Researcher: How does a nanobody grip a surface where oily methionines lie among charged side chains? That is the problem at this site on protease synthase and sporulation negative regulatory protein PAI 1, from Lentisphaerota.

The target is: MDIHLRILDKAELALVRRVADIVWPITFQEILSPEQMAYMMEMMYAAEVMEREYDEGVSFCGVFDEEKPIGYLAWGRSDSAPDTAKLHKCYLLPEYQGKGIGSMMLNKAKVYAKEAGFAKLRLNVNRNNAKAIKAYVRNGFQTVETVDRAIGHGFFMNDYVMEAEI

The starting nanobody is: QVQLQESGGGLVQAGGSLRLSCAASGSFSGFQRTDWDRQAPGKQRELVATIFISGLTYYADSVKGRFTISRDNAKNTVYLQMNSLKPEDTAVYYCNALNFYGGSDLYHYWGQGTQVTVSS

A model of the two together, with the target as the first chain:
Amino acid sequence: MDIHLRILDKAELALVRRVADIVWPITFQEILSPEQMAYMMEMMYAAEVMEREYDEGVSFCGVFDEEKPIGYLAWGRSDSAPDTAKLHKCYLLPEYQGKGIGSMMLNKAKVYAKEAGFAKLRLNVNRNNAKAIKAYVRNGFQTVETVDRAIGHGFFMNDYVMEAEI
Amino acid sequence: QVQLQESGGGLVQAGGSLRLSCAASGSFSGFQRTDWDRQAPGKQRELVATIFISGLTYYADSVKGRFTISRDNAKNTVYLQMNSLKPEDTAVYYCNALNFYGGSDLYHYWGQGTQVTVSS
Repeated sequence: MDIHLRILDKAELALVRRVADIVWPITFQEILSPEQMAYMMEMMYAAEVMEREYDEGVSFCGVFDEEKPIGYLAWGRSDSAPDTAKLHKCYLLPEYQGKGIGSMMLNKAKVYAKEAGFAKLRLNVNRNNAKAIKAYVRNGFQTVETVDRAIGHGFFMNDYVMEAEI
Repeated sequence: QVQLQESGGGLVQAGGSLRLSCAASGSFSGFQRTDWDRQAPGKQRELVATIFISGLTYYADSVKGRFTISRDNAKNTVYLQMNSLKPEDTAVYYCNALNFYGGSDLYHYWGQGTQVTVSS
């Protein structure tokens, strides 16, 4: 097992969608309906959406075991707080979880954000995603807000906003 | 820089059909999602139909099976085909376009609206 992270270029963003197609059903199968999952995948993982985010300054990283993509993260500025970066995406294949790789990914995101001049790293996490919340707490994140956001057609994002100093 | 213009509204008998058009100046290909909303007098605006840039569509229950949203990328135009119209469909119909950034609405553009009146 030879785990490494690297920054993806725009042509490589399809890799993020391929991993997300595997990890999202497993992660959210007891939290979100299949219809809401498909809706949110369009919002956040459509090729054109990620390409626009890339052009707006979002940094995408792949996580690899040798040549196999096993995870990804994405981070960028927070529009609501100039000293705060936002971790938009942070996912790892289930068979690679529980091995310290997730903590390594979060630490890398903190380092990237700090090197870019940010003082804090913020994220949203579904309130029913207990496993992810525990991982974030272990990695220095605290809940700073609870939000319910309508995204149309009766669907909601029901999140904690969590934040870490970096 | 994106301007949206609706057309195709008018007066129609119950059971009839209309096709609304939403033409954009500028580029719709940069928008993740295009919606049709409607607002009847004295009521709140209602989301009626959505088309994502991928072509995936969603509809309000009140119009499902009767309305169809579509996109013609060559004409930079989104359509709403409205069949089996009912007096309850009477409203001003607005197209709007939006992009998401990290799950946020960063760019939201509205048209001026087109009146649809369905007589009983």

Modeller: Structures and binding effects here are computed rather than measured, and may be mistaken. Numbering runs sequentially along each chain, without an antibody scheme. Residues are the nanobody's unless marked as the target's, and the baseline is the best design so far.

Researcher: Is Q32->N/L106->V worse at binding than the start?

Modeller: No, it is predicted to be better, and becomes the baseline. In CDR1, the shorter amide of N32 still rests against target V49 and adds a hydrogen bond to target R52. In CDR3, V106 grazes target R149, where leucine had no stable contact. The F100 backbone also bonds to target R52, though Y101 loses target R77 and H88. Engaging that R52 may help, but neither change is isolated.

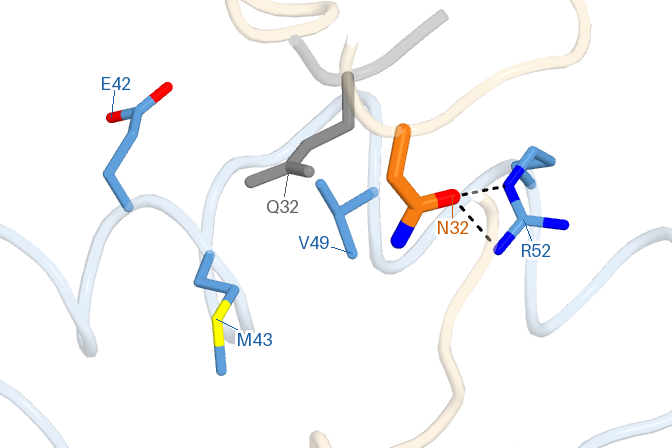
Q32->N near target E42, M43, V49 and R52, with the old side chain gray, the new one orange and target residues blue. Here and below, any dashes link polar atoms that lie close in one sampled model; some don't hold up in repeat predictions, and the text doesn't count them.

Researcher: What is the expected outcome of L56->K?

Modeller: Likely improved, so it is kept. Both side chains at this CDR2 position lie against target E42. Lysine's positive charge plausibly suits that acid, but no salt bridge appears, so the contacts leave the gain unexplained.

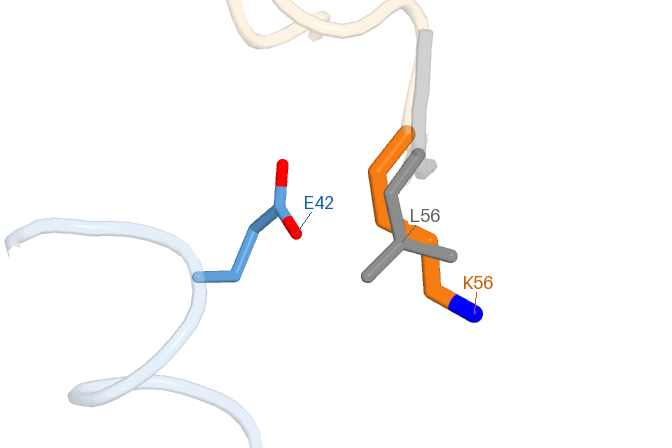
L56->K beside target E42.

Researcher: Does binding get worse or better with Y59->H/F100->V?

Modeller: Far worse, by prediction, so the baseline stands. Position 59 in CDR2 loses a faint contact with target H153. V100 meets target M43 as phenylalanine did, but the G103 backbone loses its bond to target R149. Valine may fill the space poorly, though either change could be responsible.

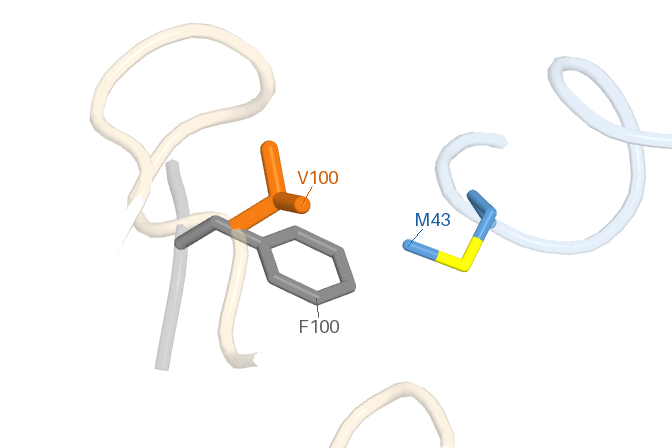
F100->V beside target M43.

Researcher: Is G30->Y/G102->S worse than the baseline?

Modeller: Yes, it is predicted to be worse, and is dropped. Y30 keeps its backbone bond to target R52, leans against it and bonds to target E56. S102 exchanges glycine's backbone bond to target E53 for contact with target H88. The CDR1 gains may not offset a disturbed CDR3.

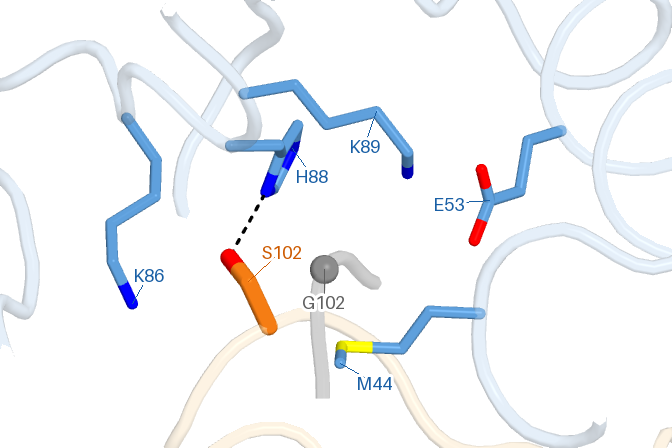
G102->S among target M44, E53, K86, H88 and K89.

Researcher: Give the expected outcome of Y59->H/N99->S.

Modeller: Likely impaired, so neither is kept. Position 59 still only brushes target H153. In CDR3, N99 touches and hydrogen-bonds to target R52, whereas serine, perhaps too short, holds nothing steadily. G102's bond to target E53 and D105's salt bridge to target K86 also go. H59 may share the blame.

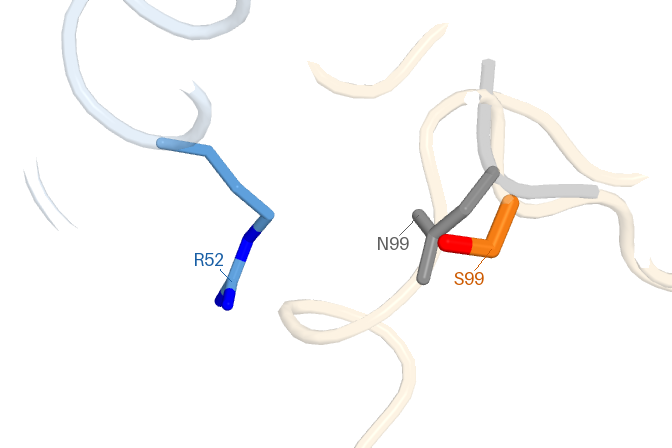
N99->S beside target R52.

Researcher: Does N99->R alone make binding worse or better?

Modeller: Most likely neither, the predictions say, so the baseline stays. Arginine forms a salt bridge with target E56, but replaces the bond to target R52 with a close approach of like charges. Y101 also loses its bond to target E56. Gains and costs appear to cancel.

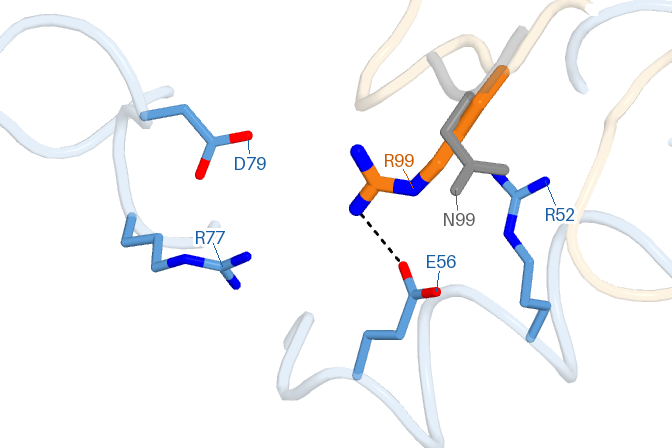
N99->R among target R52, E56, R77 and D79.

Researcher: Is N99->R/F100->W worse than the baseline?

Modeller: No, predicted binding is better, and both carry forward. R99 makes the same charge trade. Where F100 met target M43, W100 reaches target M44 and M157, with its backbone bonded to target R52. The backbones of Y101 and G102 now bond to target K86. Since R99 alone is neutral, tryptophan seems to supply the gain in this setting, perhaps because its broad ring suits flexible methionines.

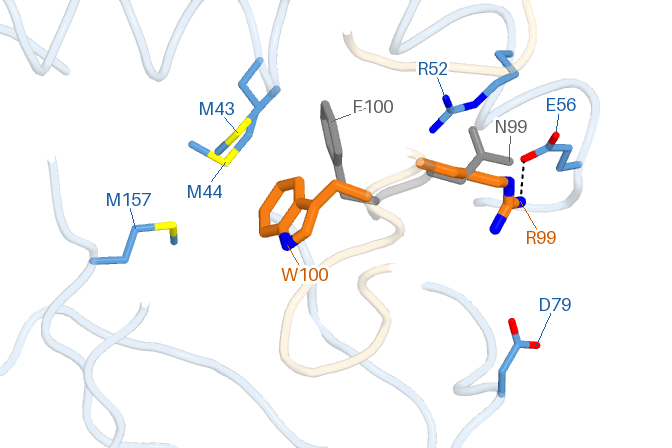
N99->R/F100->W among target M43, M44, R52, E56, D79 and M157.

Researcher: What is expected of G102->S/D105->N?

Modeller: Likely impaired, and the baseline holds. S102 again meets target H88, this time losing a backbone bond to target K86. N105 escapes aspartate's repulsion from target D79 and bonds to it, but surrenders the salt bridge to target K86 and bonds to target S78 and S80. Both changes loosen the hold on that lysine, which may explain the decline.

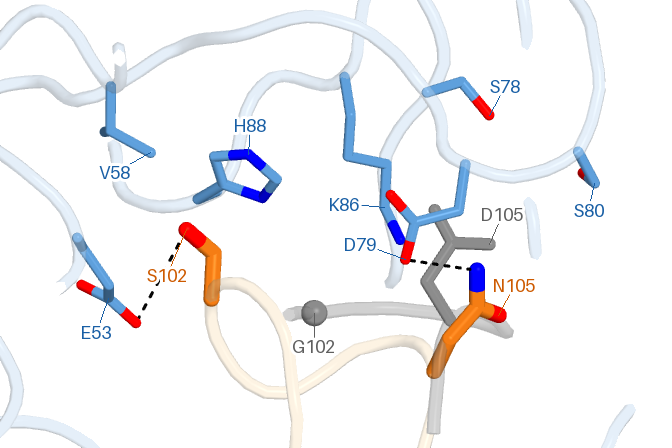
G102->S/D105->N among target E53, V58, S78, D79, S80, K86 and H88.

Researcher: Which way does binding go with S54->Y/G102->N?

Modeller: It is modelled as far worse, so both are discarded. In CDR2, Y54 trades serine's hydrogen bond to target E42 for packing against target E42 and A46. N102 loses the backbone bond to target K86 and meets target H88. The nanobody shifts, and framework L47 leaves target G152 and H153. Extra bulk at either position could be the cause.

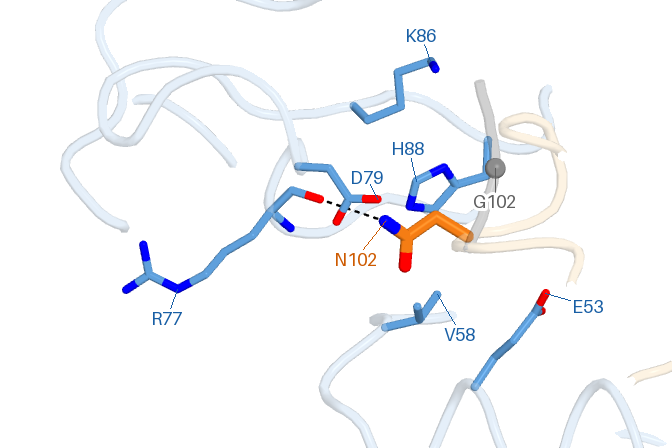
G102->N among target E53, V58, R77, D79, K86 and H88.

Researcher: Is F31->R/Y101->E worse than the baseline?

Modeller: Yes, far worse in prediction, and it is set aside. Position 31 skims target R52 either way. Glutamate at 101 loses tyrosine's contact with target V58 and backbone bond to target K86, and sits near acidic target D79. Exchanging ring packing for repulsion seems the likelier cause.

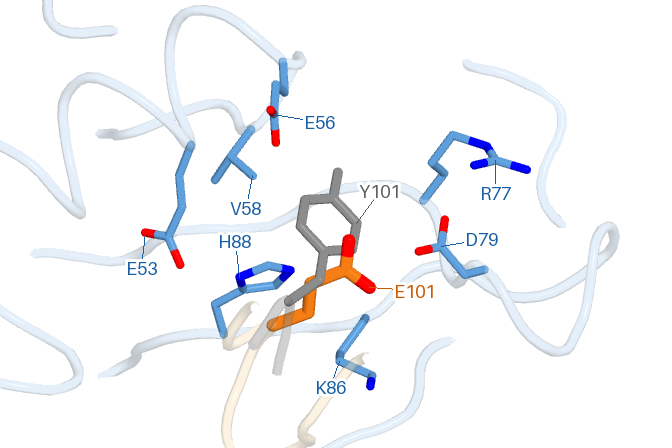
Y101->E among target E53, E56, V58, R77, D79, K86 and H88.

Researcher: Report the expected outcome of K56->R/Y107->R.

Modeller: Likely impaired, so the baseline remains. R56 stays against target E42 and adds a salt bridge. In CDR3, however, Y107 touches and hydrogen-bonds to target D79, which R107 hardly reaches despite its opposite charge. That loss may outweigh the bridge, though the changes are not separated.

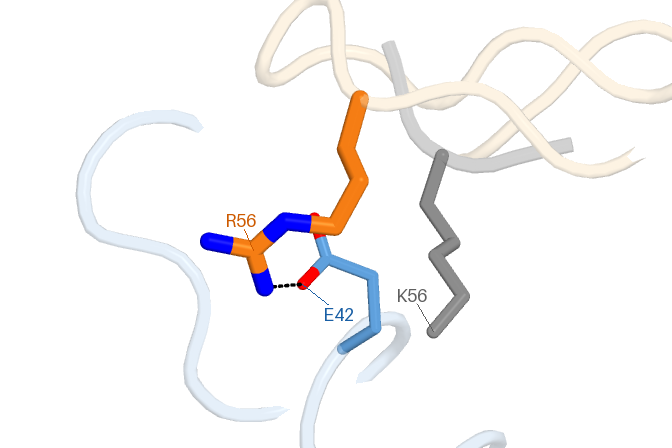
K56->R beside target E42.

Researcher: Does binding get worse or better with R33->S/T34->I?

Modeller: Better, by prediction, making this the baseline. In CDR1, S33 gives up arginine's bonds to target Y39 and the target I151 backbone, and settles against target M43, as do N32 and L98. Position 34 has no lasting contact before or after. A smaller residue may let the loops close around the methionine, although I34 could act indirectly.

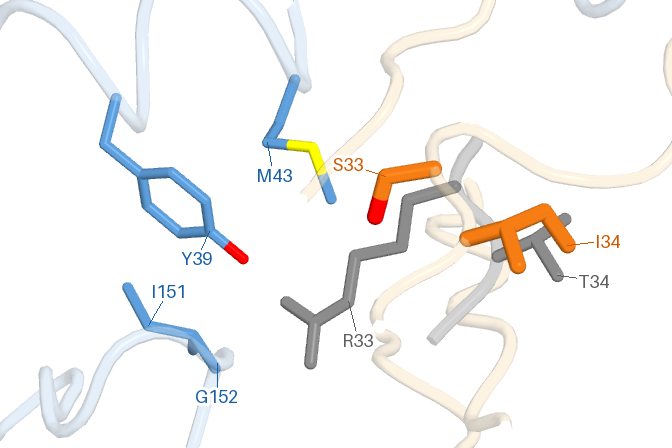
R33->S/T34->I near target Y39, M43, I151 and G152.

Researcher: Is S29->E worse than the baseline?

Modeller: No, they are predicted to be comparable, and S29 stays. Either side chain at this CDR1 position only grazes target R52, probably too lightly for the charge to matter.

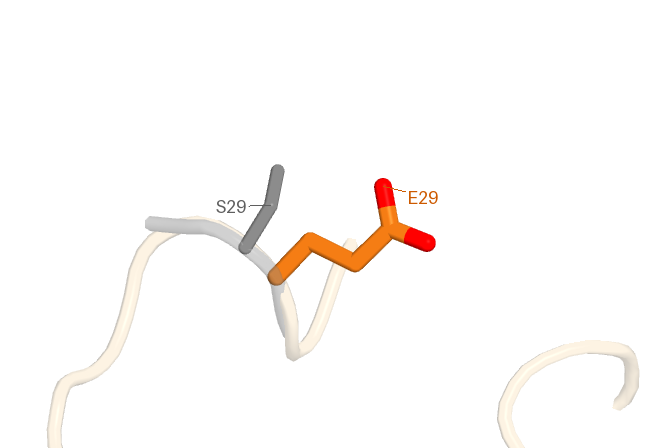
S29->E, with no target residue near enough to draw.

Researcher: What is the expected outcome of S29->E/F52->Y?

Modeller: Likely comparable, so neither is adopted. E29 remains peripheral. In CDR2, either ring at 52 lies against target Y39, E42 and M43, and the added hydroxyl finds no hydrogen bond to the target.

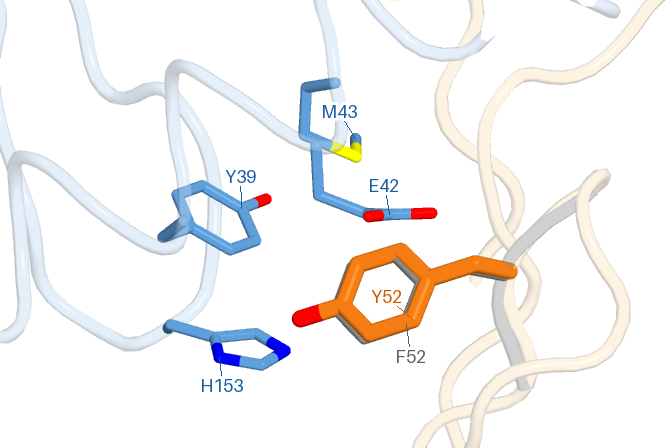
F52->Y among target Y39, E42, M43 and H153.

Researcher: Is binding worse or better with W100->F/S104->H?

Modeller: Most likely neither, as modelled, and the baseline is unchanged. F100 keeps target M43, M44 and I151 but loses target M40 and M157. H104 gives up serine's bonds to target K86 and N124 while reaching target M157. Histidine may compensate for the smaller ring, so tryptophan does not look indispensable.

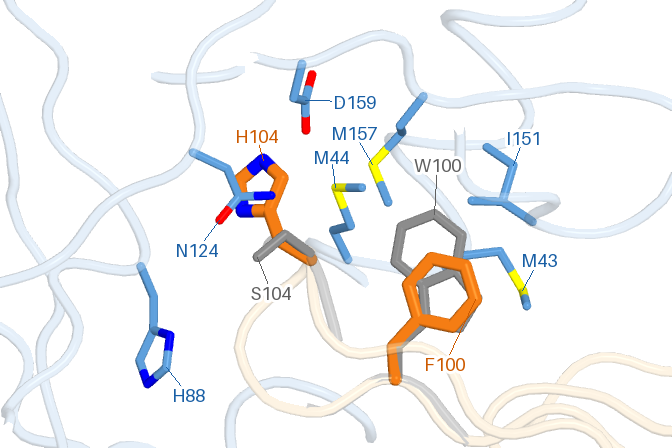
W100->F/S104->H among target M43, M44, H88, N124, I151, M157 and D159.

Researcher: Which design is best overall?

Modeller: The one carrying Q32->N/R33->S/T34->I/L56->K/N99->R/F100->W/L106->V. It is predicted to bind far better than the start, with a confidently modelled interface.

Its sequence is: QVQLQESGGGLVQAGGSLRLSCAASGSFSGFNSIDWDRQAPGKQRELVATIFISGKTYYADSVKGRFTISRDNAKNTVYLQMNSLKPEDTAVYYCNALRWYGGSDVYHYWGQGTQVTVSS

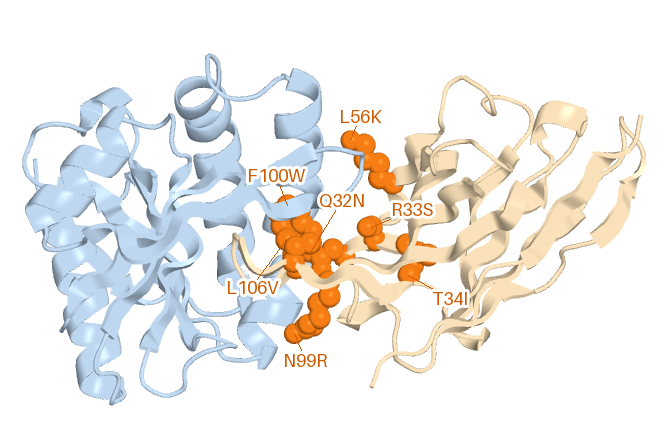
The final complex, with the target pale blue, the nanobody pale orange and side chains that differ from the start as orange spheres.

Researcher: What does this target want from a binder?

Modeller: The predictions favor covered methionines with polar contacts around them. That means aromatic rings at 52 and 100 against target M43, a small residue at 33 alongside I34, and tyrosine at 101 against target V58. Around these, they favor N32 bonding to target R52, S54 and K56 near target E42, D105 pairing with target K86, and Y107 bonding to target D79. Position 99 accepts asparagine or arginine.

They disfavor variants that replace G102, shrink 99 to serine or 100 to valine, put bulk at 54, or place an acid at 101. Those warnings all come from paired changes, so individual blame is uncertain. An added salt bridge does not by itself ensure better predicted binding, and must be weighed against the contacts lost with it.